A nanobody against a bacterial integron cassette protein

A single lysine stands out on the surface we are going to look at. It sits in a short helix, the only lysine in a site otherwise made of aromatic rings, aliphatic side chains, a few polar groups and a strand lined with acids. The target is a bacterial integron cassette protein, and the binder is a nanobody of 124 residues. Every structure here comes from a model, and every effect on binding is predicted by evaluating those modelled interfaces, with nothing measured.

Here is the target: MKSSKPGEATSVSVENITPFGIWLYVKDKEYFLNYKDYPYFKDQTLNAIQNVQLLHGFHLYWPELDVDLEIDNLENPEKYPLKYNKQ

And here is the starting nanobody: QVQLVESGGGLVQAGDSLTLSCAASGRSISDYDTGWFRQHPGKEREFVASIRRVVGRTYYADSVKGRFTISRDDVKNMVYLQMNSLKPEDTAVYYCAARRYGQGALDVDEVDYWGQGTQVTVSS

In silico complex, binder last:
């Protein structure tokens, strides 16, 4: 299989952007990141949301948003409450 | 869980330089966004500087921009704050801080772990 974007990690992509959150594909799993729990993505540009990297096999980084999450955050959200307070 | 211990504070004169150090133990500093806050007498802690764990992007408060530099040494498990051109208004207790996950610069409400603080006093 060949990546369609230079430098893209083949195991991560934003699959769908909805009014309530974003669909993220990581390796062979899909995750829904609702804007209540992940306000980082609300009202952001399509390009910023879709520009995601999988670093070291477990770090999820959005360079335009400066958002840093891990796969373990997505699977265990109650274990990692996000403390983002900015409006 | 990580423990943070600051050192390097002291009494200096305006215009001097000083380097603060923050020794981390228990966990690798590379797992955390880290930074420095300071607290003036009778005031709340205010943001000074922070550095993102993976990409190393740095942030500074406007009042210290161009004078202070944050850095880290993952091998020694240390975070540093180089303070140049010190002013009397820089007098405060300086705290090392760490946050596991998030966005952008550290906010006081996002800090998961604090050091005990080190006093910096700048005389005129």
């Amino acid at each position: 299989m060949k990546s369609s974007k230079p430098g893209e990690a083949t195991s991560v992509s934003v699959e769908n952007i909805t009014p309530f959150g974003i669909w993220l594909y990581v390796k062979d799993k899909e995750y829904f990141l609702n804007y209540k729990d992940y306000p980082y993505f609300k009202d952001q540009t399509l390009n910023a949301i879709q520009n995601v990297q999988l670093l070291h096999g477990f770090h999820l980084y959005w360079p335009e948003l400066d958002v840093d999450l891990e796969i373990d955050n997505l699977e265990n959200p109650e274990k990692y409450p996000l403390k983002y307070n900015k409006q | 869980q990580v423990q943070l211990v600051e050192s390097g504070g002291g009494l200096v004169q305006a215009g001097d330089s000083l380097t603060l150090s923050c020794a981390a133990s228990g966990r690798s500093i590379s797992d955390y966004d880290t930074g420095w806050f300071r607290q003036h007498p009778g005031k709340e802690r205010e943001f000074v500087a922070s550095i993102r764990r993976v990409v190393g992007r740095t942030y500074y408060a406007d009042s210290v921009k161009g004078r202070f530099t944050i850095s880290r040494d993952d091998v020694k498990n240390m975070v540093y704050l180089q303070m140049n051109s010190l002013k009397p208004e820089d007098t405060a207790v300086y705290y090392c801080a760490a946050r596991r996950y998030g966005q952008g610069a550290l906010d006081v409400d996002e800090v998961d772990y604090w050091g005990q603080g080190t006093q910096v006093t700048v005389s005129s």

Residues are numbered sequentially along each chain, without an antibody numbering scheme. Each mutant is built on the best design so far, which we call the baseline, and is compared with it. Our initial baseline is the starting nanobody, which the model cannot place on the target with any confidence.

We begin with arginine 57 to histidine in the binder's CDR2 loop and glutamine 103 to alanine in its CDR3 loop. The predicted effect is negative. One mutation gives up a positive charge and the other trims a polar side chain to a methyl group, but with no reliable pose before or after, we cannot tie the result to a contact.

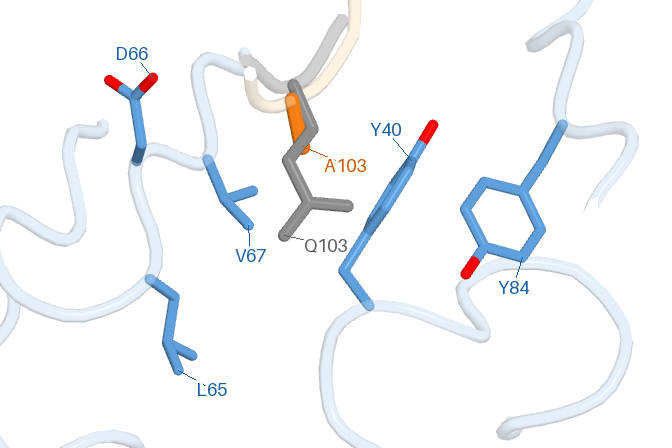
Glutamine 103 to alanine near target Tyr40, Asp66 and Val67, with the old side chain gray, the new one orange and the target's residues blue. Dashes in these pictures mark polar contacts in a single prediction; only those that persist from model to model count as bonds in the text.

Next comes arginine 53 to histidine in CDR2, paired with glutamine 103 to leucine. Predicted binding is reduced. Leucine offers more hydrophobic surface than alanine, yet the nanobody's position remains uncertain, and we set this pair aside too.

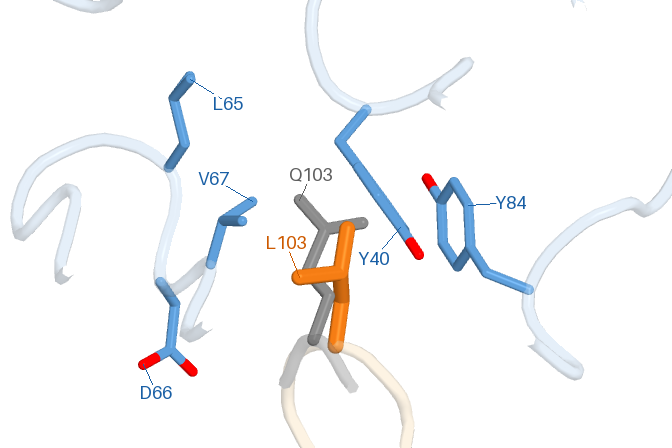
Glutamine 103 to leucine, with target Tyr40, Leu65 and Val67.

Now take valine 55 to glycine in CDR2, along with arginine 99 to glycine, glutamine 103 to arginine and glutamate 110 to aspartate in CDR3. Predicted binding is essentially unchanged. The net charge stays the same and the glycines should loosen both loops, but no convincing interface emerges, so the baseline stands.

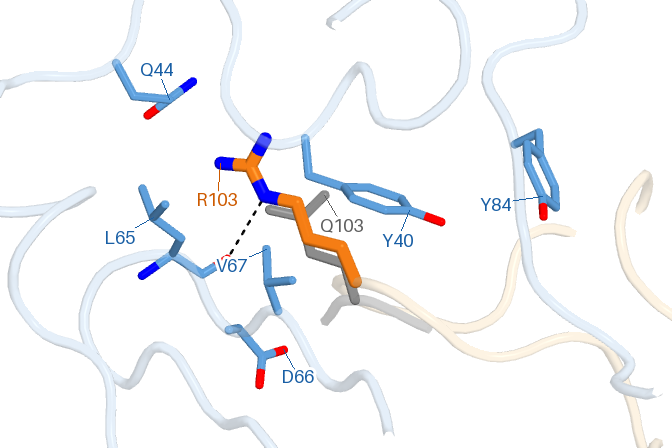
Glutamine 103 to arginine, with target Tyr40, Gln44 and Asp66.

Another mutant combines arginine 57 to methionine with arginine 100 to phenylalanine, glutamine 103 to glutamate and aspartate 112 to glutamine, the latter three in CDR3. It is less likely to bind, by the model. Losing two arginines might be unhelpful near an acidic strand, though without a dependable pose that is only a guess.

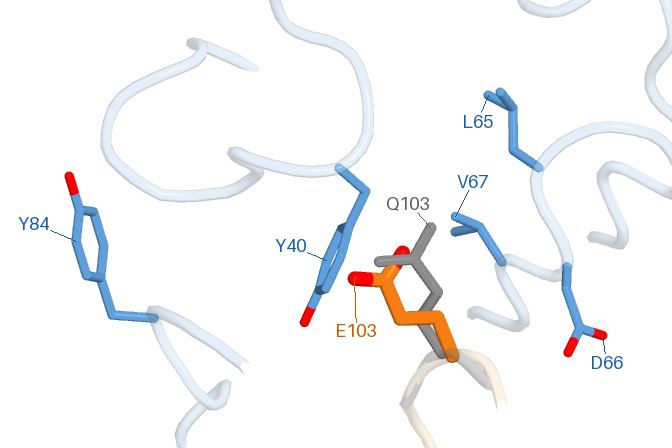
Glutamine 103 to glutamate, with target Tyr40, Asp66 and Tyr84.

We return to valine 55 to glycine, glutamine 103 to arginine and glutamate 110 to aspartate, this time adding alanine 105 to leucine in CDR3. The result is a predicted loss. Compared with the earlier, neutral combination, this one both keeps binder Arg99 and gains Leu105, so either could matter. The placement is still unresolved.

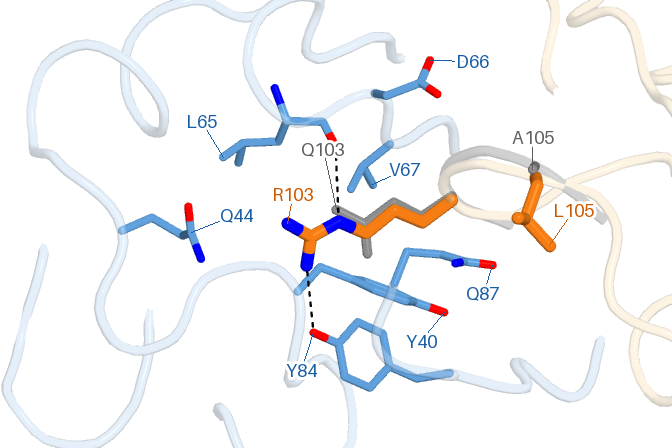
Glutamine 103 to arginine and alanine 105 to leucine, with target Tyr40, Asp66, Tyr84 and Gln87.

What about arginine 52 to asparagine in CDR2, with glycine 104 to lysine in CDR3? The predicted effect is negative. A positive charge moves from one loop to the other and a flexible glycine disappears, but we have no trustworthy contacts to explain the result.

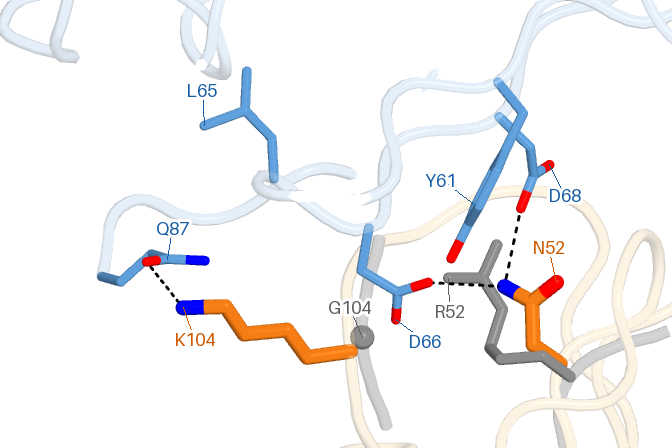
Arginine 52 to asparagine and glycine 104 to lysine, with target Tyr61, Asp66 and Asp68.

Then we have arginine 52 to histidine, arginine 57 to tryptophan, glycine 104 to leucine and aspartate 112 to glutamate. Predicted binding is reduced. Exchanging charge for bulk does not settle the nanobody onto the target, and the starting sequence remains our baseline.

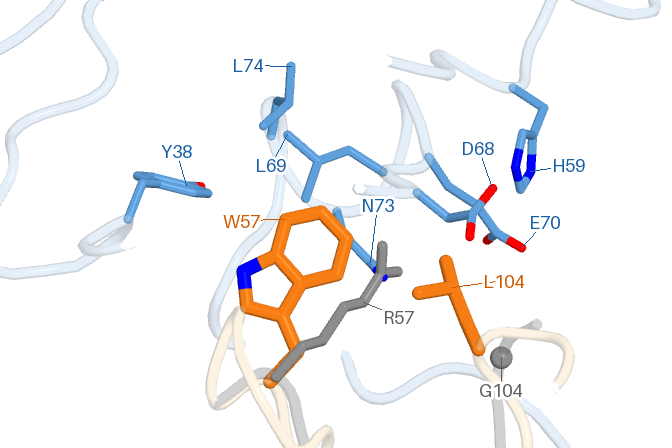
Arginine 57 to tryptophan and glycine 104 to leucine, with the old binder laid onto the new pose, near target His59, Asp68 and Glu70.

Consider two neighbors in CDR3, arginine 100 to aspartate and tyrosine 101 to phenylalanine. Here the predicted effect is positive, and we have a pose we can read. Binder Phe101 rests against target Leu69, Asn73, Tyr80 and Lys83, the lysine we began with, and its backbone hydrogen-bonds to that lysine. Binder Asp100 only grazes target Tyr80 and Lys83. Plausibly, a ring without a hydroxyl suits this partly hydrophobic patch, and an acid is more welcome than an arginine beside a lysine. We cannot divide the credit, and both mutations enter the baseline.

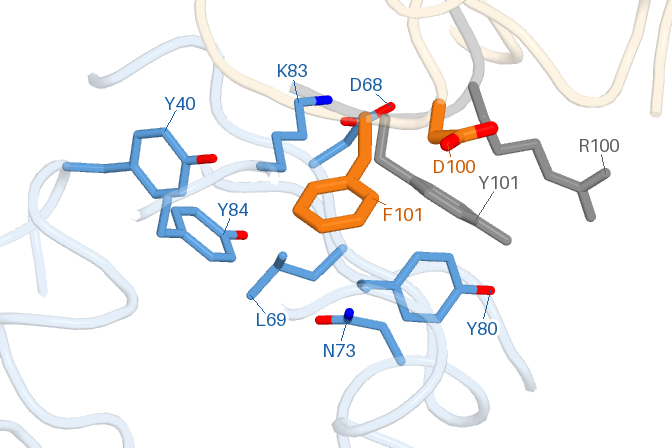
Tyrosine 101 to phenylalanine and arginine 100 to aspartate, with target Leu69, Asn73, Tyr80 and Lys83.

On that baseline comes a single mutation, arginine 57 to tyrosine. It gives a large predicted gain. Binder Arg57 lay against target Asp66 and formed a salt bridge with it, whereas the tyrosine packs against the ring of target Tyr61. The surroundings adjust too. Binder Arg52 now leans on target Asp68, and binder Arg27 hydrogen-bonds to target Tyr80. On the other side of the ledger, binder Tyr59 loses its packing on target Asp66, binder Phe101 leaves target Tyr80, and binder Asp31 comes near the like-charged target Glu70. The gain belongs to this mutation, although it may come from the reseating as much as from the ring. We carry Tyr57 forward.

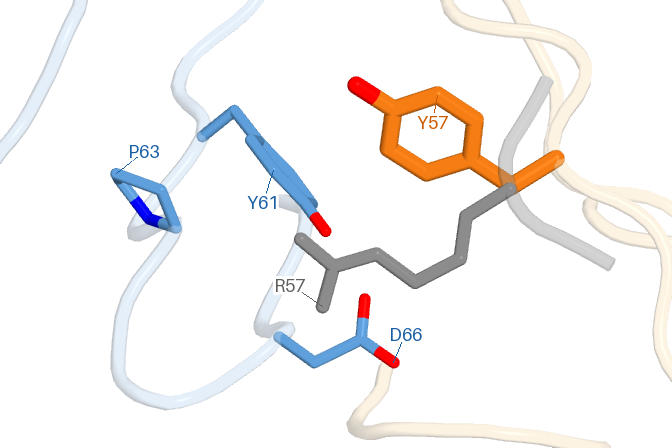
Arginine 57 to tyrosine, with target Tyr61, Pro63 and Asp66.

The next mutant has arginine 53 to lysine, valine 55 to arginine, tyrosine 57 to lysine and glutamate 110 to aspartate. Predicted binding is improved. Binder Val55 hardly reached target Leu55, but Arg55 lies along target Leu55 and Tyr61, hydrogen-bonds to that tyrosine, and forms salt bridges with target Asp66 and Asp68. Binder Lys53 keeps the old arginine's packing on target His59 and its salt bridge to Glu70, while giving up Asp68 and Asn73. Binder Lys57 leaves target Tyr61 and just brushes Asp66, so a ring at 57 is dispensable in this company.

In CDR3, binder Glu110 only skimmed target Lys83, and the shorter Asp110 makes a salt bridge and a backbone hydrogen bond with it. Elsewhere, binder Asp31 and Asp33 are no longer close to target acids, and the binder's Arg27 hydrogen bond goes. Better charge pairing is a reasonable reading, though no mutation is isolated. All four join the baseline.

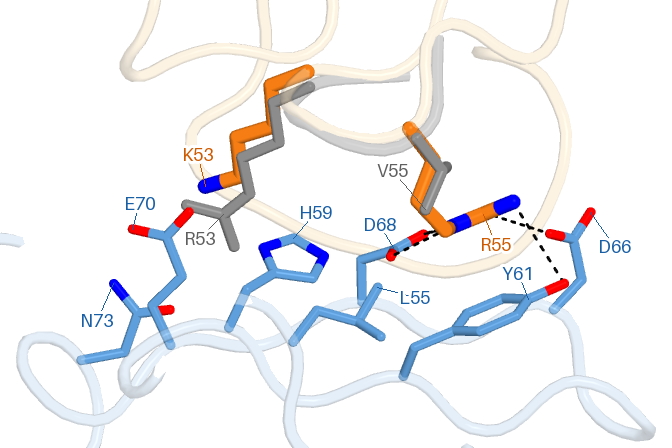
Arginine 53 to lysine and valine 55 to arginine, with target Leu55, His59, Tyr61, Asp66, Asp68 and Glu70.

Now try arginine 55 to lysine with glycine 104 to lysine. This mutant is much less likely to bind, by the model. Binder Lys55 makes only glancing contact with target Gln53, Leu55 and Tyr61, and the arginine's salt bridges and hydrogen bond are gone. Binder Lys104 keeps the glycine's backbone hydrogen bond to target Asp66 and adds packing there, but binder Lys53 and Val54 lose their packing on target His59 and Phe58, respectively. I suspect position 55, since a lysine's amine cannot span neighboring acids as a broad guanidinium group can, though Lys104 may contribute. We keep the baseline.

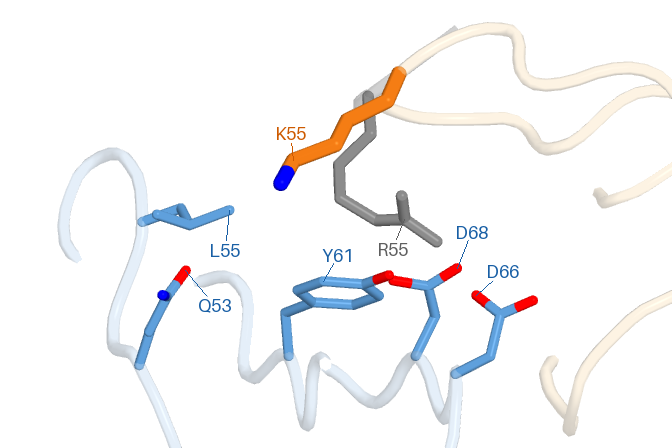
Arginine 55 to lysine, with target Leu55, Tyr61, Asp66 and Asp68.

With lysine 53 to tyrosine and glycine 104 to asparagine, we get a large predicted loss. The baseline's Lys53 pairs with target Glu70 and its Gly104 bonds to the backbone of target Asp66, but the mutant can no longer be placed reliably. Tyrosine cannot supply that salt bridge, and asparagine may constrain the loop. Either could be responsible, and neither is kept.

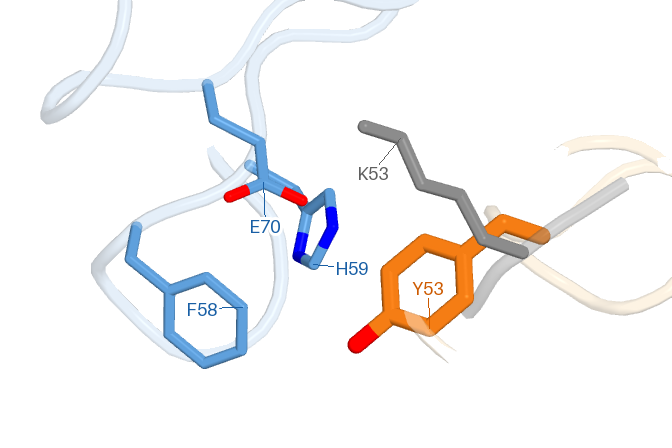
Lysine 53 to tyrosine, with target Phe58, His59 and Glu70.

Here is tyrosine 59 to leucine, alone, in CDR2. Predicted binding is about the same. Binder Tyr59 packs against target Asp66 and hydrogen-bonds to it, while the leucine has no consistent contact. Binder Arg52 also loses packing on target Asp68, and binder Arg55 its hydrogen bond to target Tyr61. New packing of binder Lys53 on target Glu70 and binder Phe101 on target Tyr38 may compensate. So a tidy hydrogen bond can be dispensable, but with nothing gained, Tyr59 stays.

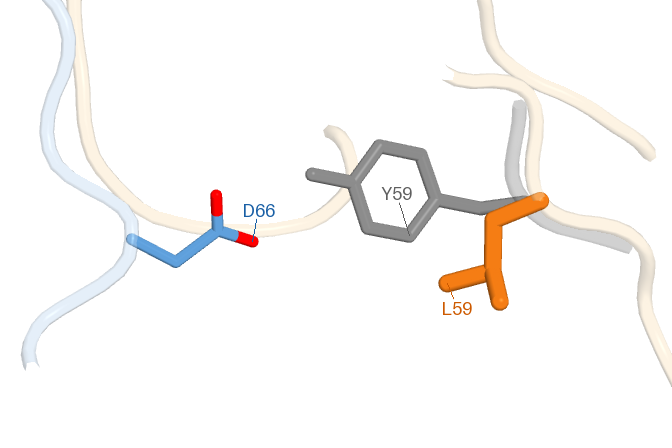
Tyrosine 59 to leucine, with target Asp66.

Next, phenylalanine 101 to tyrosine accompanies tyrosine 113 to aspartate, both in CDR3. The predicted effect is strongly negative. The ring at 101 keeps most of its contacts, exchanging target Tyr84 for Tyr38. Binder Tyr113, however, rested on target Leu82, and the aspartate makes no lasting contact. Binder Asp112 also loses its packing on that leucine, while binder Asp100 loses its packing, and Asp110 its backbone hydrogen bond, with target Lys83. The hold on this helix appears to loosen, whether through the lost ring, the added hydroxyl or both. The baseline stands.

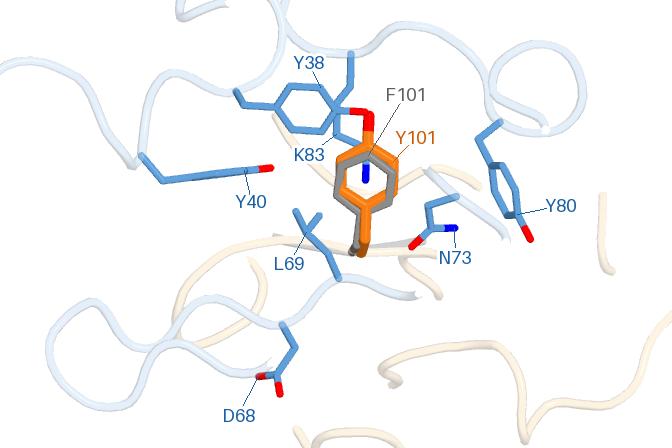
Phenylalanine 101 to tyrosine, with target Tyr38, Leu69, Asn73 and Lys83.

Take arginine 55 to leucine together with aspartate 112 to asparagine. Predicted binding is sharply reduced, and the pose shifts. Binder Leu55 scarcely meets target Tyr61 and has nothing to offer the aspartates, although binder Lys53 picks up a salt bridge to target Asp68. Binder Asp112 packed on target Leu82 and Lys83 and paired with the lysine's charge, whereas the neutral asparagine only brushes target Pro81. Both loops lose charge partners at once, so we cannot apportion the damage, and we keep neither mutation.

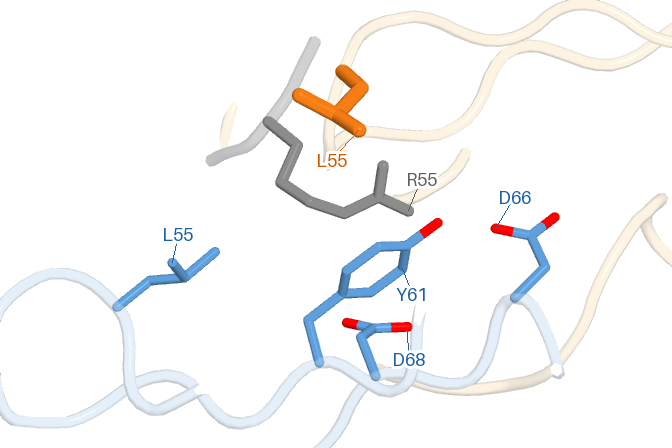
Arginine 55 to leucine, with target Leu55, Tyr61, Asp66 and Asp68.

Arginine 99 to serine with aspartate 100 to glutamate produces a large predicted loss, and the pose becomes uncertain. In the baseline, binder Arg99 hardly touches target Lys83, while binder Asp100 sits against target Tyr80 and Lys83. Perhaps the longer acid fits poorly, or the arginine helps shape CDR3. The contacts do not settle it, and the baseline holds.

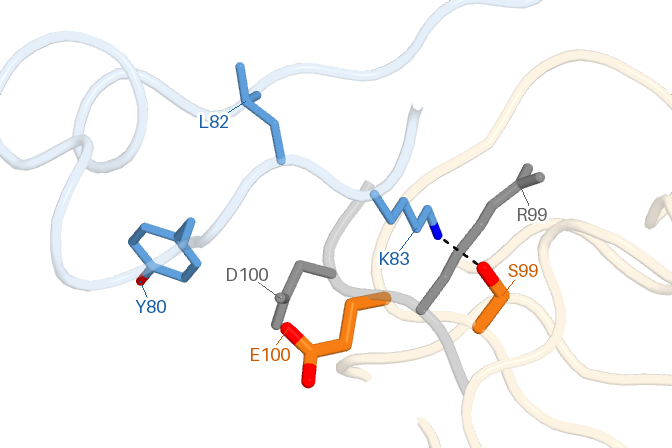
Aspartate 100 to glutamate and arginine 99 to serine, with target Tyr80, Leu82 and Lys83.

Now combine arginine 55 to isoleucine with aspartate 100 to phenylalanine, phenylalanine 101 to methionine and glycine 102 to lysine in CDR3. By the model, this mutant is far less likely to bind, and it has no dependable pose. It removes the binder's Arg55 salt bridges, the acid beside target Lys83 and the ring on target Leu69. It also adds a long side chain where binder Gly102 bonds to the backbone of target Asp68. Too much changes to blame any one residue.

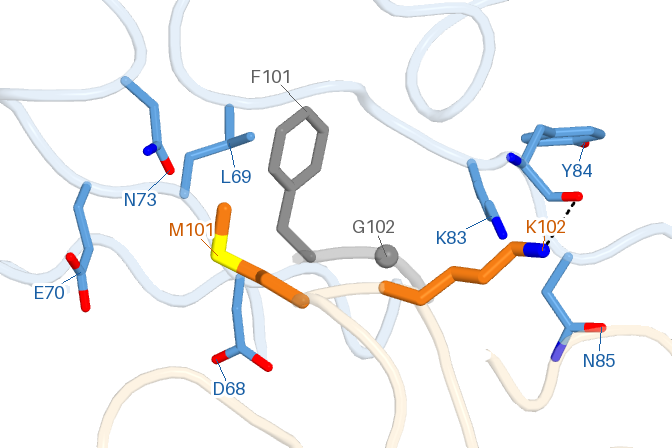
Phenylalanine 101 to methionine and glycine 102 to lysine, with target Asp68, Leu69, Asn73 and Lys83.

The best design overall is therefore the baseline carrying Lys53, Arg55, Lys57, Asp100, Phe101 and Asp110. Its predicted binding is greatly improved over the start, and the model is confident in its interface.

Its sequence is: QVQLVESGGGLVQAGDSLTLSCAASGRSISDYDTGWFRQHPGKEREFVASIRKVRGKTYYADSVKGRFTISRDDVKNMVYLQMNSLKPEDTAVYYCAARDFGQGALDVDDVDYWGQGTQVTVSS

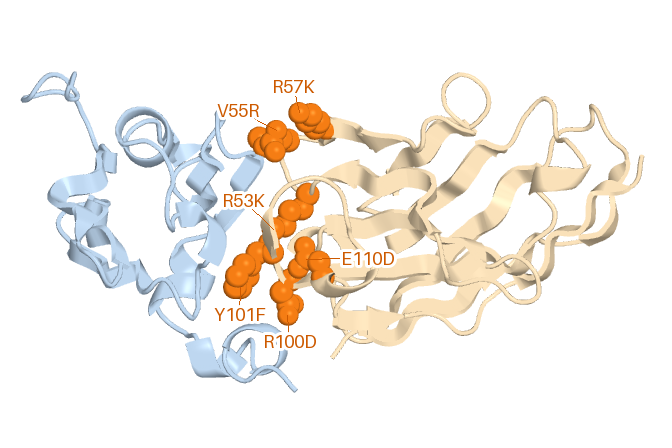
The whole final complex, with the target pale blue, the binder pale orange and the side chains that differ from the start as orange spheres.

So what does this target want? Along the acidic strand, the predictions favor positive charge from CDR2: binder Arg52 and Arg55 against target Asp66 and Asp68, and Lys53 against target Glu70, with binder Val54 covering target Phe58 and His59. Arginine looks best suited to position 55, where it also engages target Leu55 and Tyr61. Binder positions 57 and 59 seem more forgiving.

From CDR3, the predictions favor phenylalanine at 101, against target Leu69, Asn73, Lys83 and Tyr84. They favor keeping Gly102 and Gly104, whose backbones pair with the target strand, and Gln103 between them, resting on target Tyr40 and Val67. Around the target's Lys83 they favor aspartates at binder positions 100, 110 and 112, with binder Tyr113 covering target Leu82.

What they disfavor, mostly on the evidence of combined mutations, is replacing Arg55, even with lysine, removing the binder's charge at 53 or 112, enlarging those glycines, or trading the ring at 113 for an acid. The pattern the model prefers is basic side chains facing the strand, short acids facing the lysine, and an aromatic ring packed between them.